# Side-chain replacements in a minibinder against a hemerythrin domain-containing protein

The target was a hemerythrin domain-containing protein from Microbispora, possibly a single domain of it. Its site was largely helical and combined aliphatic surfaces with charged and polar side chains.

Target sequence: MIHRAMRNDLHRLRALAEDLDAGRRRADPARAAAVARYTEDVCAAIHHHHTSEDEVVWPVIERSAGAAVDLTDLSDDHSELDPLLARVRVTAQAFAGGGGAGDLAAALRMLSELIDEHIEEEECRIFPVIET

Starting minibinder, 94 residues: MEKILKKLREDLKEINEIEKKFFERAENLKTSEEYKRFFEIYFKIEEVIEIDIEARNEIQDKIIKGEEDDDIEEYVKELEDIEEKIKKIKKALQ

Co-folded model of the target and the binder:
């Protein structure tokens, strides 16, 4: 499942942003643009995944399981993700434009923590339903 | 590295288009067997997307860090595996 990739990619990206913020790494304008591209790719993959779940996969599971399952909580969790994804995207563009990496690192920390919680809840709820 | 990254992005676009068409089947599922087949294929599509995205992001991270390495052959093999899996998914959808 894509969850392992999402978690691993965020962890690496967060560590990179923290190094940039601390001055342990420096980025010329080309590398700063590459960081923003990398960040955008990660955010787009997360957004695509949860949009696919909300629009297609969750409805299919609900139809298959009938009234025995309610996935509204998982969709509500996805609603919490969208503002954080937007913040990560904005702070990454600010970094690429010459700003500091501090806001990007903070946004990535928050996103990484929320994704970890969301993935655990999702797997706990969905795995038993699919097995039936 | 840049050539591999470009191919990974092209293949990701292709598998995402396949997934979009595949999702249209969700509205017509009726039998237990149709639901089982839908999830079987869905997880194969998700596997390809996961492998592709992880490789793409690992390459981007290495390029940004300036890490020269000899992993090019490993990424070429992974790209070939992705493209083979895409072919199998297309056949399963016929």
């Amino acid at each position: 499942m894509i969850h392992r990739a999402m978690r691993n990619d965020l962890h690496r990206l967060r560590a990179l942003a923290e190094d940039l913020d601390a001055g342990r790494r420096r980025a010329d304008p080309a590398r700063a643009a590459a960081v923003a591209r990398y960040t955008e790719d990660v955010c787009a993959a997360i957004h695509h995944h949860h949009t696919s779940e909300d629009e297609v996969v969750w409805p299919v599971i609900e139809r298959s399981a009938g009234a025995a399952v309610d996935l509204t909580d998982l969709s509500d969790d996805h609603s919490e993700l969208d503002p954080l994804l937007a913040r990560v995207r904005v702070t990454a563009q600010a970094f690429a434009g010459g700003g500091g990496a501090g806001d990007l690192a903070a946004a990535l920390r928050m996103l990484s923590e929320l994704i970890d919680e969301h993935i655990e809840e999702e797997e706990c709820r969905i795995f038993p339903v699919i097995e039936t | 590295m840049e050539k591999i990254l470009k191919k990974l992005r092209e293949d990701l676009k292709e598998i995402n288009e396949i997934e979009k068409k595949f999702f249209e089947r969700a509205e017509n599922l009726k039998t237990s067997e149709e639901y089982k087949r839908f999830f079987e294929i869905y997880f194969k599509i998700e596997e390809v997307i996961e492998i592709d995205i992880e490789a793409r992001n690992e390459i981007q991270d290495k390029i940004i860090k300036g890490e020269e390495d000899d992993d090019i052959e490993e990424y070429v093999k992974e790209l070939e595996d992705i493209e083979e899996k895409i072919k199998k998914i297309k056949k399963a959808l016929q």

All structures were computed, and every effect on binding is a prediction drawn from them, not a measurement. Each variant was made from the current lead, initially the starting design, and all replacements refer to the binder.

## 1. F23->W, F39->Y, E50->G

Of the current lead and this variant, the lead was predicted to bind better. Binder E50, on helix 2, had lain against target M1 and I2 and formed a salt bridge with target R4; glycine, lacking a side chain, only grazed this region. The enlarged aromatics changed partners, with W23 exchanging target S52 for V60 and Y39 exchanging target V60 for I130. Any of these changes could have contributed.

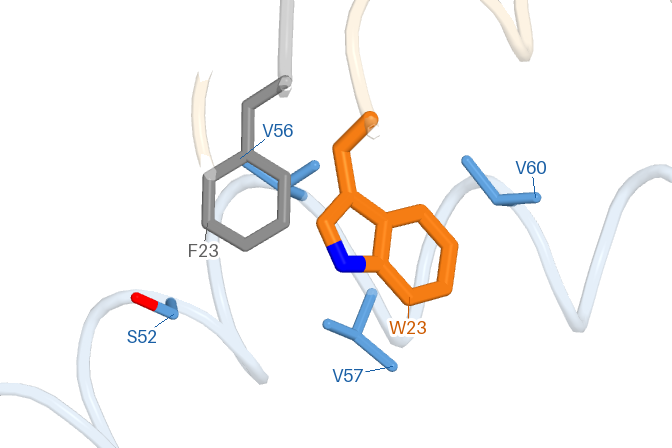
F23->W near target S52, V56, V57 and V60, with the old side chain gray, the new one orange and target residues blue. Dashes in these pictures mark polar contacts in a single prediction; the discussion ignores those that don't recur across predictions.

## 2. L29->W, I49->F, E50->M

When evaluated, these replacements lowered predicted binding. In the binder's loop, W29 gave up leucine's hydrophobic contact with target V60, while F49 remained peripheral. M50 still touched target M1 and I2 but, being uncharged, lost the salt bridge to target R4. Hydrogen bonds to target R63 and N8 also disappeared.

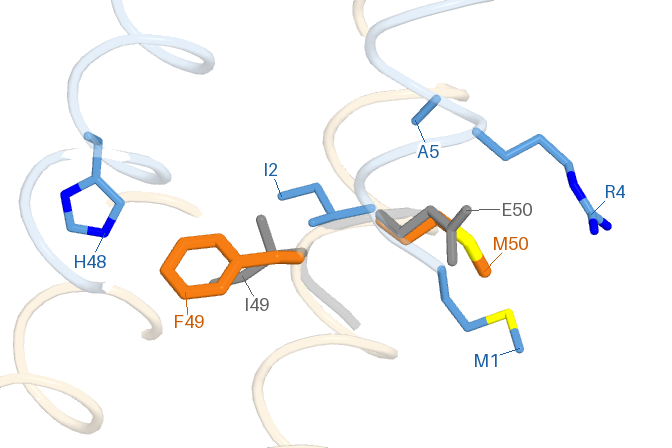
E50->M and I49->F beside target M1, I2, R4 and H48.

## 3. E19->H, F38->Y, Y42->V

This set amounted to a large predicted loss. Binder E19 had hydrogen-bonded to target H48, and the rings of F38 and Y42 had covered target V60 and V57, respectively. Disturbing polar and hydrophobic contacts together may have been too much, but the variant could not be placed reliably, leaving its contacts unknown.

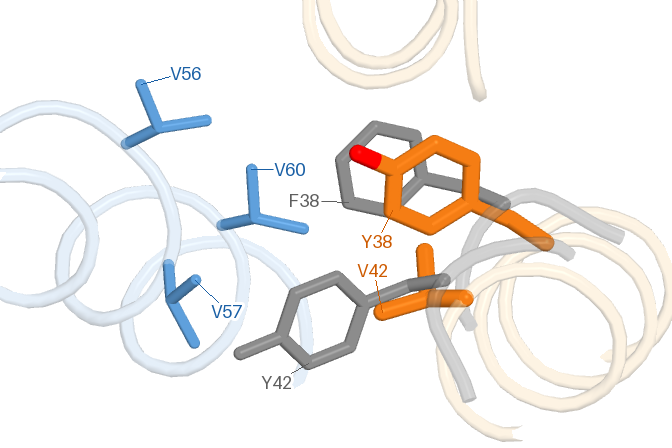
F38->Y and Y42->V with target V56, V57 and V60.

## 4. F23->Y, E50->D, K65->P

Between this variant and the current lead, the prediction favored the lead. Y23 lost target V57, and the shorter D50 hydrogen-bonded to the target backbone but no longer paired with target R4. P65 removed a like-charge approach to target R25, along with most of that contact. Proline may also have distorted helix 2, where binder I53, R56 and D61 each lost an interaction.

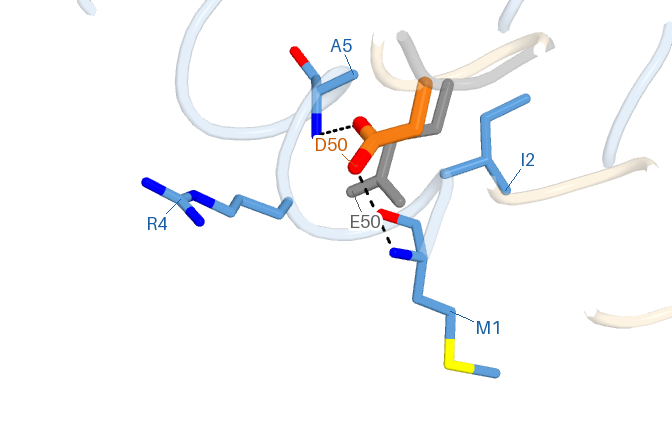
E50->D beside target M1, I2, R4 and A5.

## 5. Y35->F, I49->M

On evaluation, this pair improved predicted binding, and the variant became the current lead. F35 retained tyrosine's contacts with target V60, R63 and S64, suggesting that the hydroxyl was dispensable. The longer, flexible M49 settled against target I2, which isoleucine had only brushed. Binder L29, E46 and E50 also gained hydrogen bonds. The two replacements' contributions could not be separated.

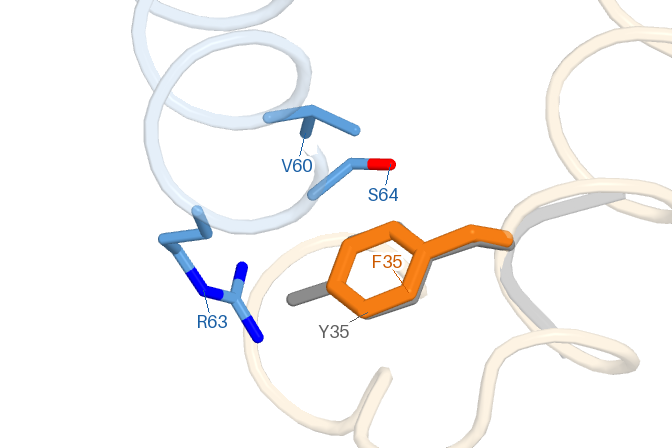
Y35->F against target V60, R63 and S64.

## 6. E19->D, F39->Y, Q60->P

These replacements represented a severe setback for predicted binding. In the lead, E19 had bonded to target H48, F39 had covered target V60 and I61, and Q60 had engaged target Y38 and D41. No dependable bound arrangement emerged for the variant. Proline within helix 2 was a plausible cause, although the shortened acid or added hydroxyl could also have mattered.

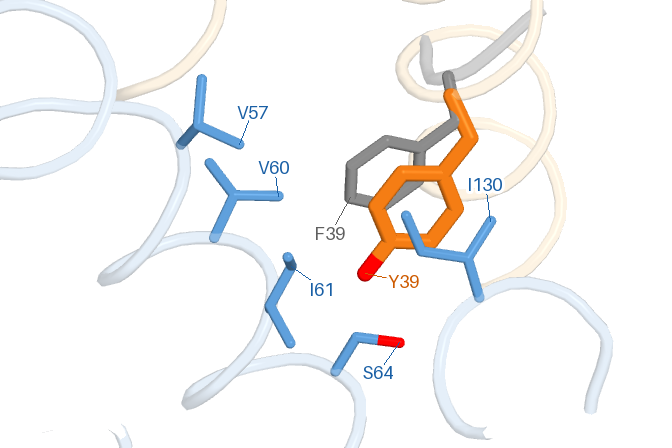
F39->Y with target V60, I61, S64 and I130.

## 7. F43->L, E54->L, Q60->R

Of the two designs, the variant was the better predicted binder and became the current lead. L43 preserved contact with target M1 and I130. L54 stayed against target A5 and N8, giving up a salt bridge and a hydrogen bond but removing a negative charge near target D9. R60 turned glutamine's hydrogen bond to target D41 into a salt bridge, as binder R9 lost its own, and bonded to the backbone of target R37. Together these changes may have better matched the target's two aspartates.

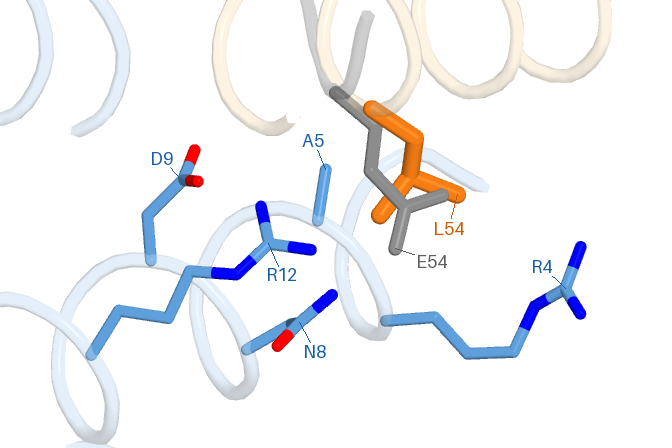
E54->L near target R4, A5, N8 and D9.

## 8. E27->P, I53->L, I63->L

Evaluated together, these replacements neither helped nor hurt predicted binding appreciably, and were not retained. P27 gained a backbone hydrogen bond to target R63, L53 touched target A5 as isoleucine had, and L63 remained marginal to target R31. Binder M49 recovered contact with target I2, lost in variant 7, while E50 lost its salt bridge, so small effects may have canceled.

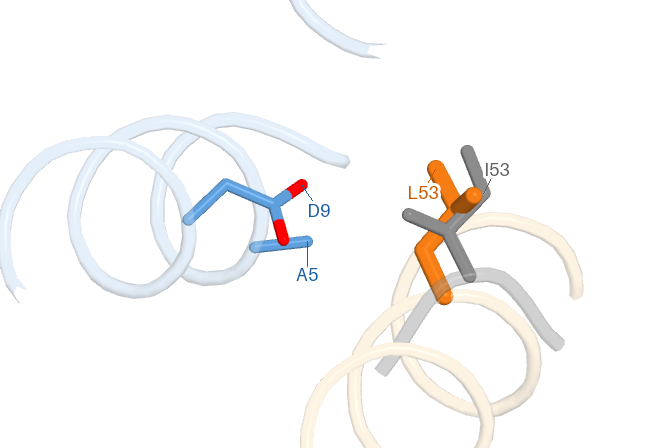
I53->L beside target A5 and D9.

## 9. N28->D, F35->Y, E50->N

This combination counted as a loss for predicted binding. N50 kept target I2 and bonded to the backbone of target A5, but surrendered glutamate's interactions with target M1 and R4. Y35 added a hydrogen bond to target R63 while the backbone of binder L29 lost one, possibly through competition. D28 lost what had been only a glancing contact with that arginine.

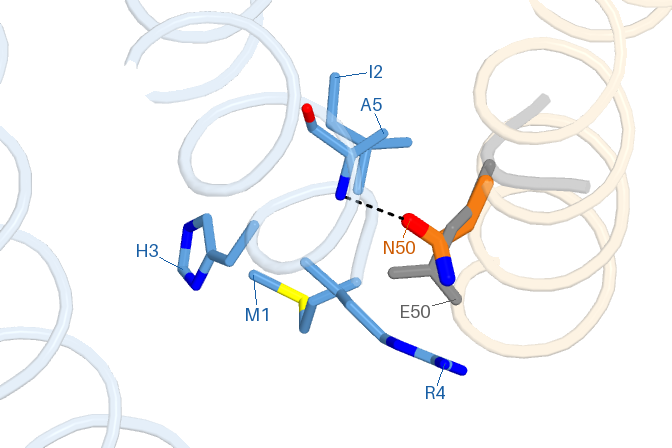
E50->N beside target M1 through A5.

## 10. E46->I, E50->W, I64->D

Compared with this variant, the current lead was predicted to bind far better. Binder I64 had nestled among target L16, A34, V35 and Y38, a hydrophobic patch poorly suited to a carboxylate, and D64 largely withdrew. I46 lost glutamate's hold on target M1 and I2. The binder shifted, and bulky W50 met a different surface that included target M6, V42 and A45. These new contacts evidently did not offset the losses.

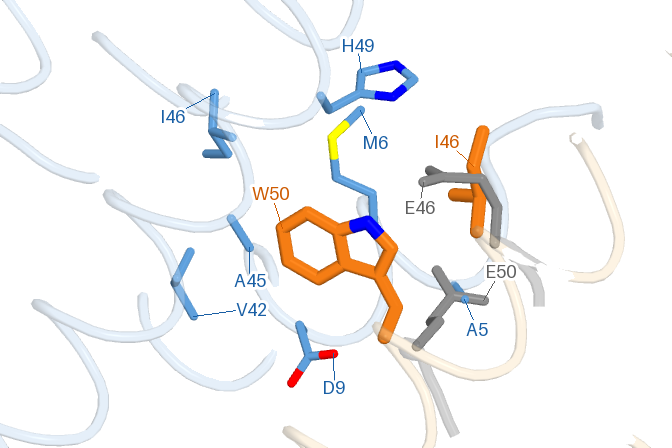
E50->W and E46->I near target M6, V42, A45 and H49, with the old binder superimposed on the new pose.

## 11. K3->E, N16->L, I53->L

Evaluation showed improved predicted binding for this set, which was carried forward as the current lead. Binder L16 lay against target H48, which asparagine had scarcely reached, offering the ring a nonpolar surface. L53 extended beyond target A5 to I2, D41 and A45, while position 3 had no persistent target contact before or after. I53->L had made no such gains in variant 8, so its effect may depend on context.

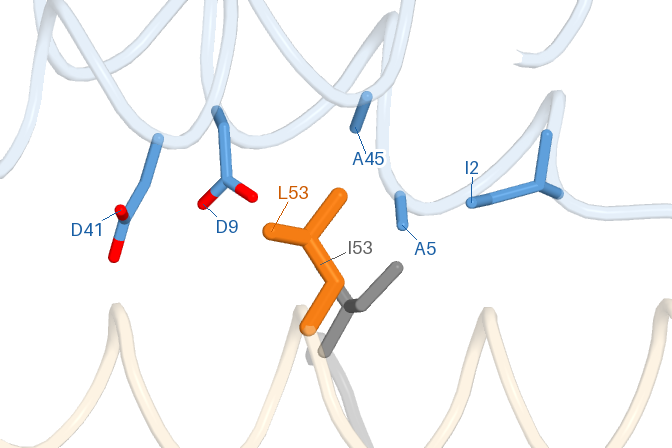
I53->L among target I2, A5, D41 and A45.

## 12. E27->R, F35->W

This pair came out as a predicted loss. Position 27 remained at the fringe of target R63 despite the charge reversal. W35 kept target R63 and S64 but lost V60, and nearby binder F39 and Y42 also shed contacts. The indole may have been too large for this part of helix 2 to sit closely.

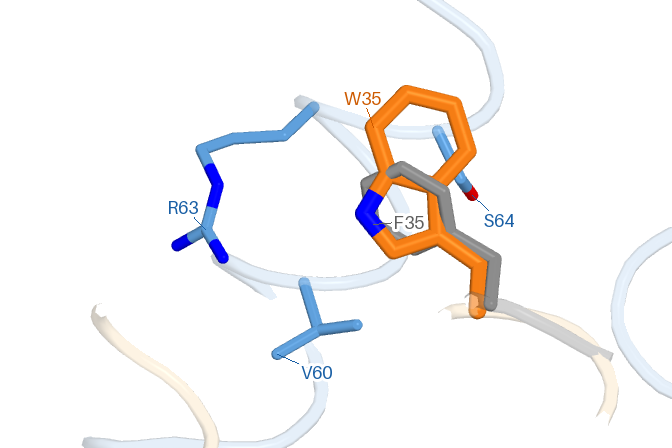
F35->W with target V60, R63 and S64.

## 13. F23->L, E27->T, F38->Y

Of the two, the current lead was by far the stronger predicted binder. F23 had spanned target S52, V56 and V57, whereas the smaller leucine reached only V56. T27 remained peripheral and Y38 retained target V60, but binder L29, F39 and Y42 lost hydrophobic contacts. Thinner coverage of the valine-rich surface was a likely explanation, though no replacement was isolated.

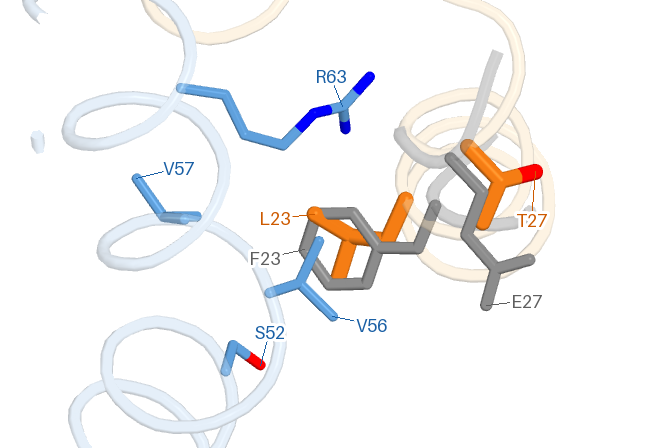
F23->L and E27->T near target S52, V56, V57 and R63.

## 14. L16->T, E19->N, A26->W

When assessed, these replacements sharply reduced predicted binding. Binder L16 and E19 had both engaged target H48, and the backbone of A26 had hydrogen-bonded to target R63. The changes may have loosened the histidine contacts and crowded the arginine, but without a credible model of the complex this remained conjecture.

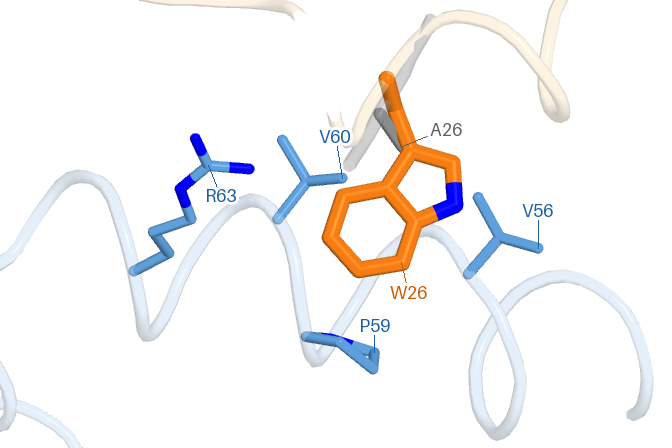
A26->W with target V56, P59, V60 and R63.

## 15. R56->Q, D61->L

This pair was essentially neutral for predicted binding and was not kept. Q56 lost the salt bridge to target D41, but binder R9 formed one instead. L61 traded a salt bridge with target R12 for contact with target Y38, while still touching R12. Such compensation could account for the similar outcome.

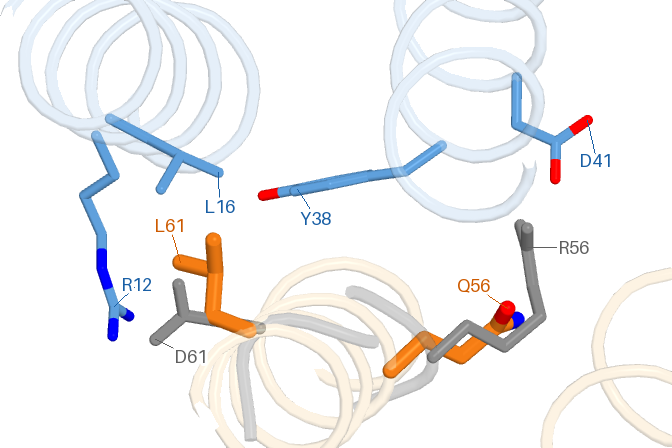
D61->L and R56->Q near target R12, Y38 and D41.

## 16. L53->I, K65->Y

Between the current lead and this variant, the lead was expected to bind better. The beta-branched I53 retained only target A5, losing I2, D41 and A45, and binder E46, E50 and R56 lost polar interactions. Y65 gained contact with target L16 and R25, where lysine had only skimmed R25. The contacts pointed toward position 53, although a cost from tyrosine could not be excluded.

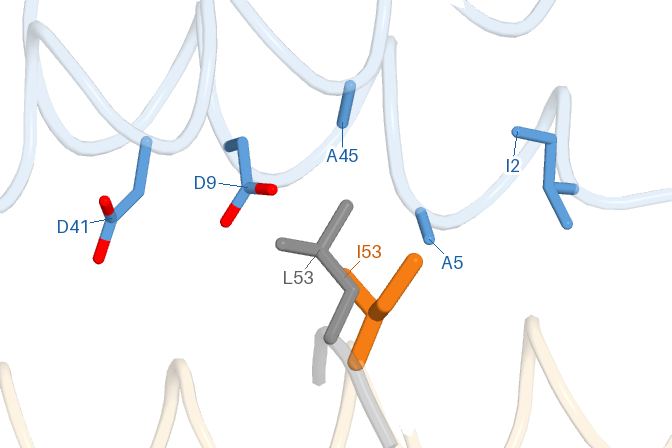
L53->I among target I2, A5, D41 and A45.

## 17. F35->Y, L43->F, R60->K

Taken together, these replacements were a large predicted loss. As in variant 9, Y35 hydrogen-bonded to target R63 while binder L29 lost its backbone bond there. F43 added target F127, but binder F39 lost target S64 and V129. K60 kept the salt bridge to target D41 but lost contact with target R37. These modest changes did not fully explain the size of the drop.

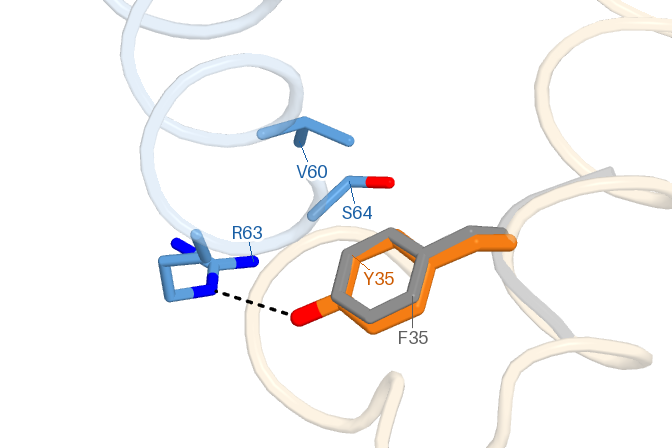
F35->Y against target V60, R63 and S64.

## Final design and target preferences

The best design was variant 11, predicted to bind far better than the start and with a confidently modeled interface. It carried K3->E, N16->L, Y35->F, F43->L, I49->M, I53->L, E54->L and Q60->R.

Final sequence: MEEILKKLREDLKEILEIEKKFFERAENLKTSEEFKRFFEIYLKIEEVMEIDLLARNEIRDKIIKGEEDDDIEEYVKELEDIEEKIKKIKKALQ

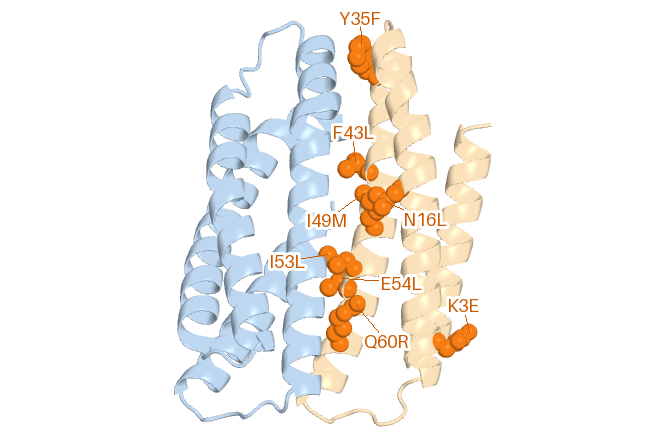
The final complex, with the target pale blue, the binder pale orange and side chains differing from the start as orange spheres.

Because replacements always came in groups, preferences at single positions are inferences. The predictions favored broad hydrophobic coverage of target V56, V57, V60 and I61 by binder F23, L29, F35, F38, F39 and Y42. Phenylalanine fared best at 23, 35, 38 and 39, where every variant adding a hydroxyl or a larger ring did worse. Aliphatic side chains were favored elsewhere: binder L16 against target H48, L43 against target M1 and I130, L53 and L54 around target A5, and I64 in the patch of target L16, A34 and V35.

Among polar residues, the predictions favored binder E19 facing target H48, E46 and E50 at the target's N-terminus, and R60 beside target D41. Binder N57 bonded to target D9 but was never varied, while the salt bridges of binder R56 and D61 appeared exchangeable. The predictions argued against replacing E19 or E50, shrinking F23 or Y42, placing an acid at 64, introducing tryptophan at the interface positions tried, or putting proline into helix 2.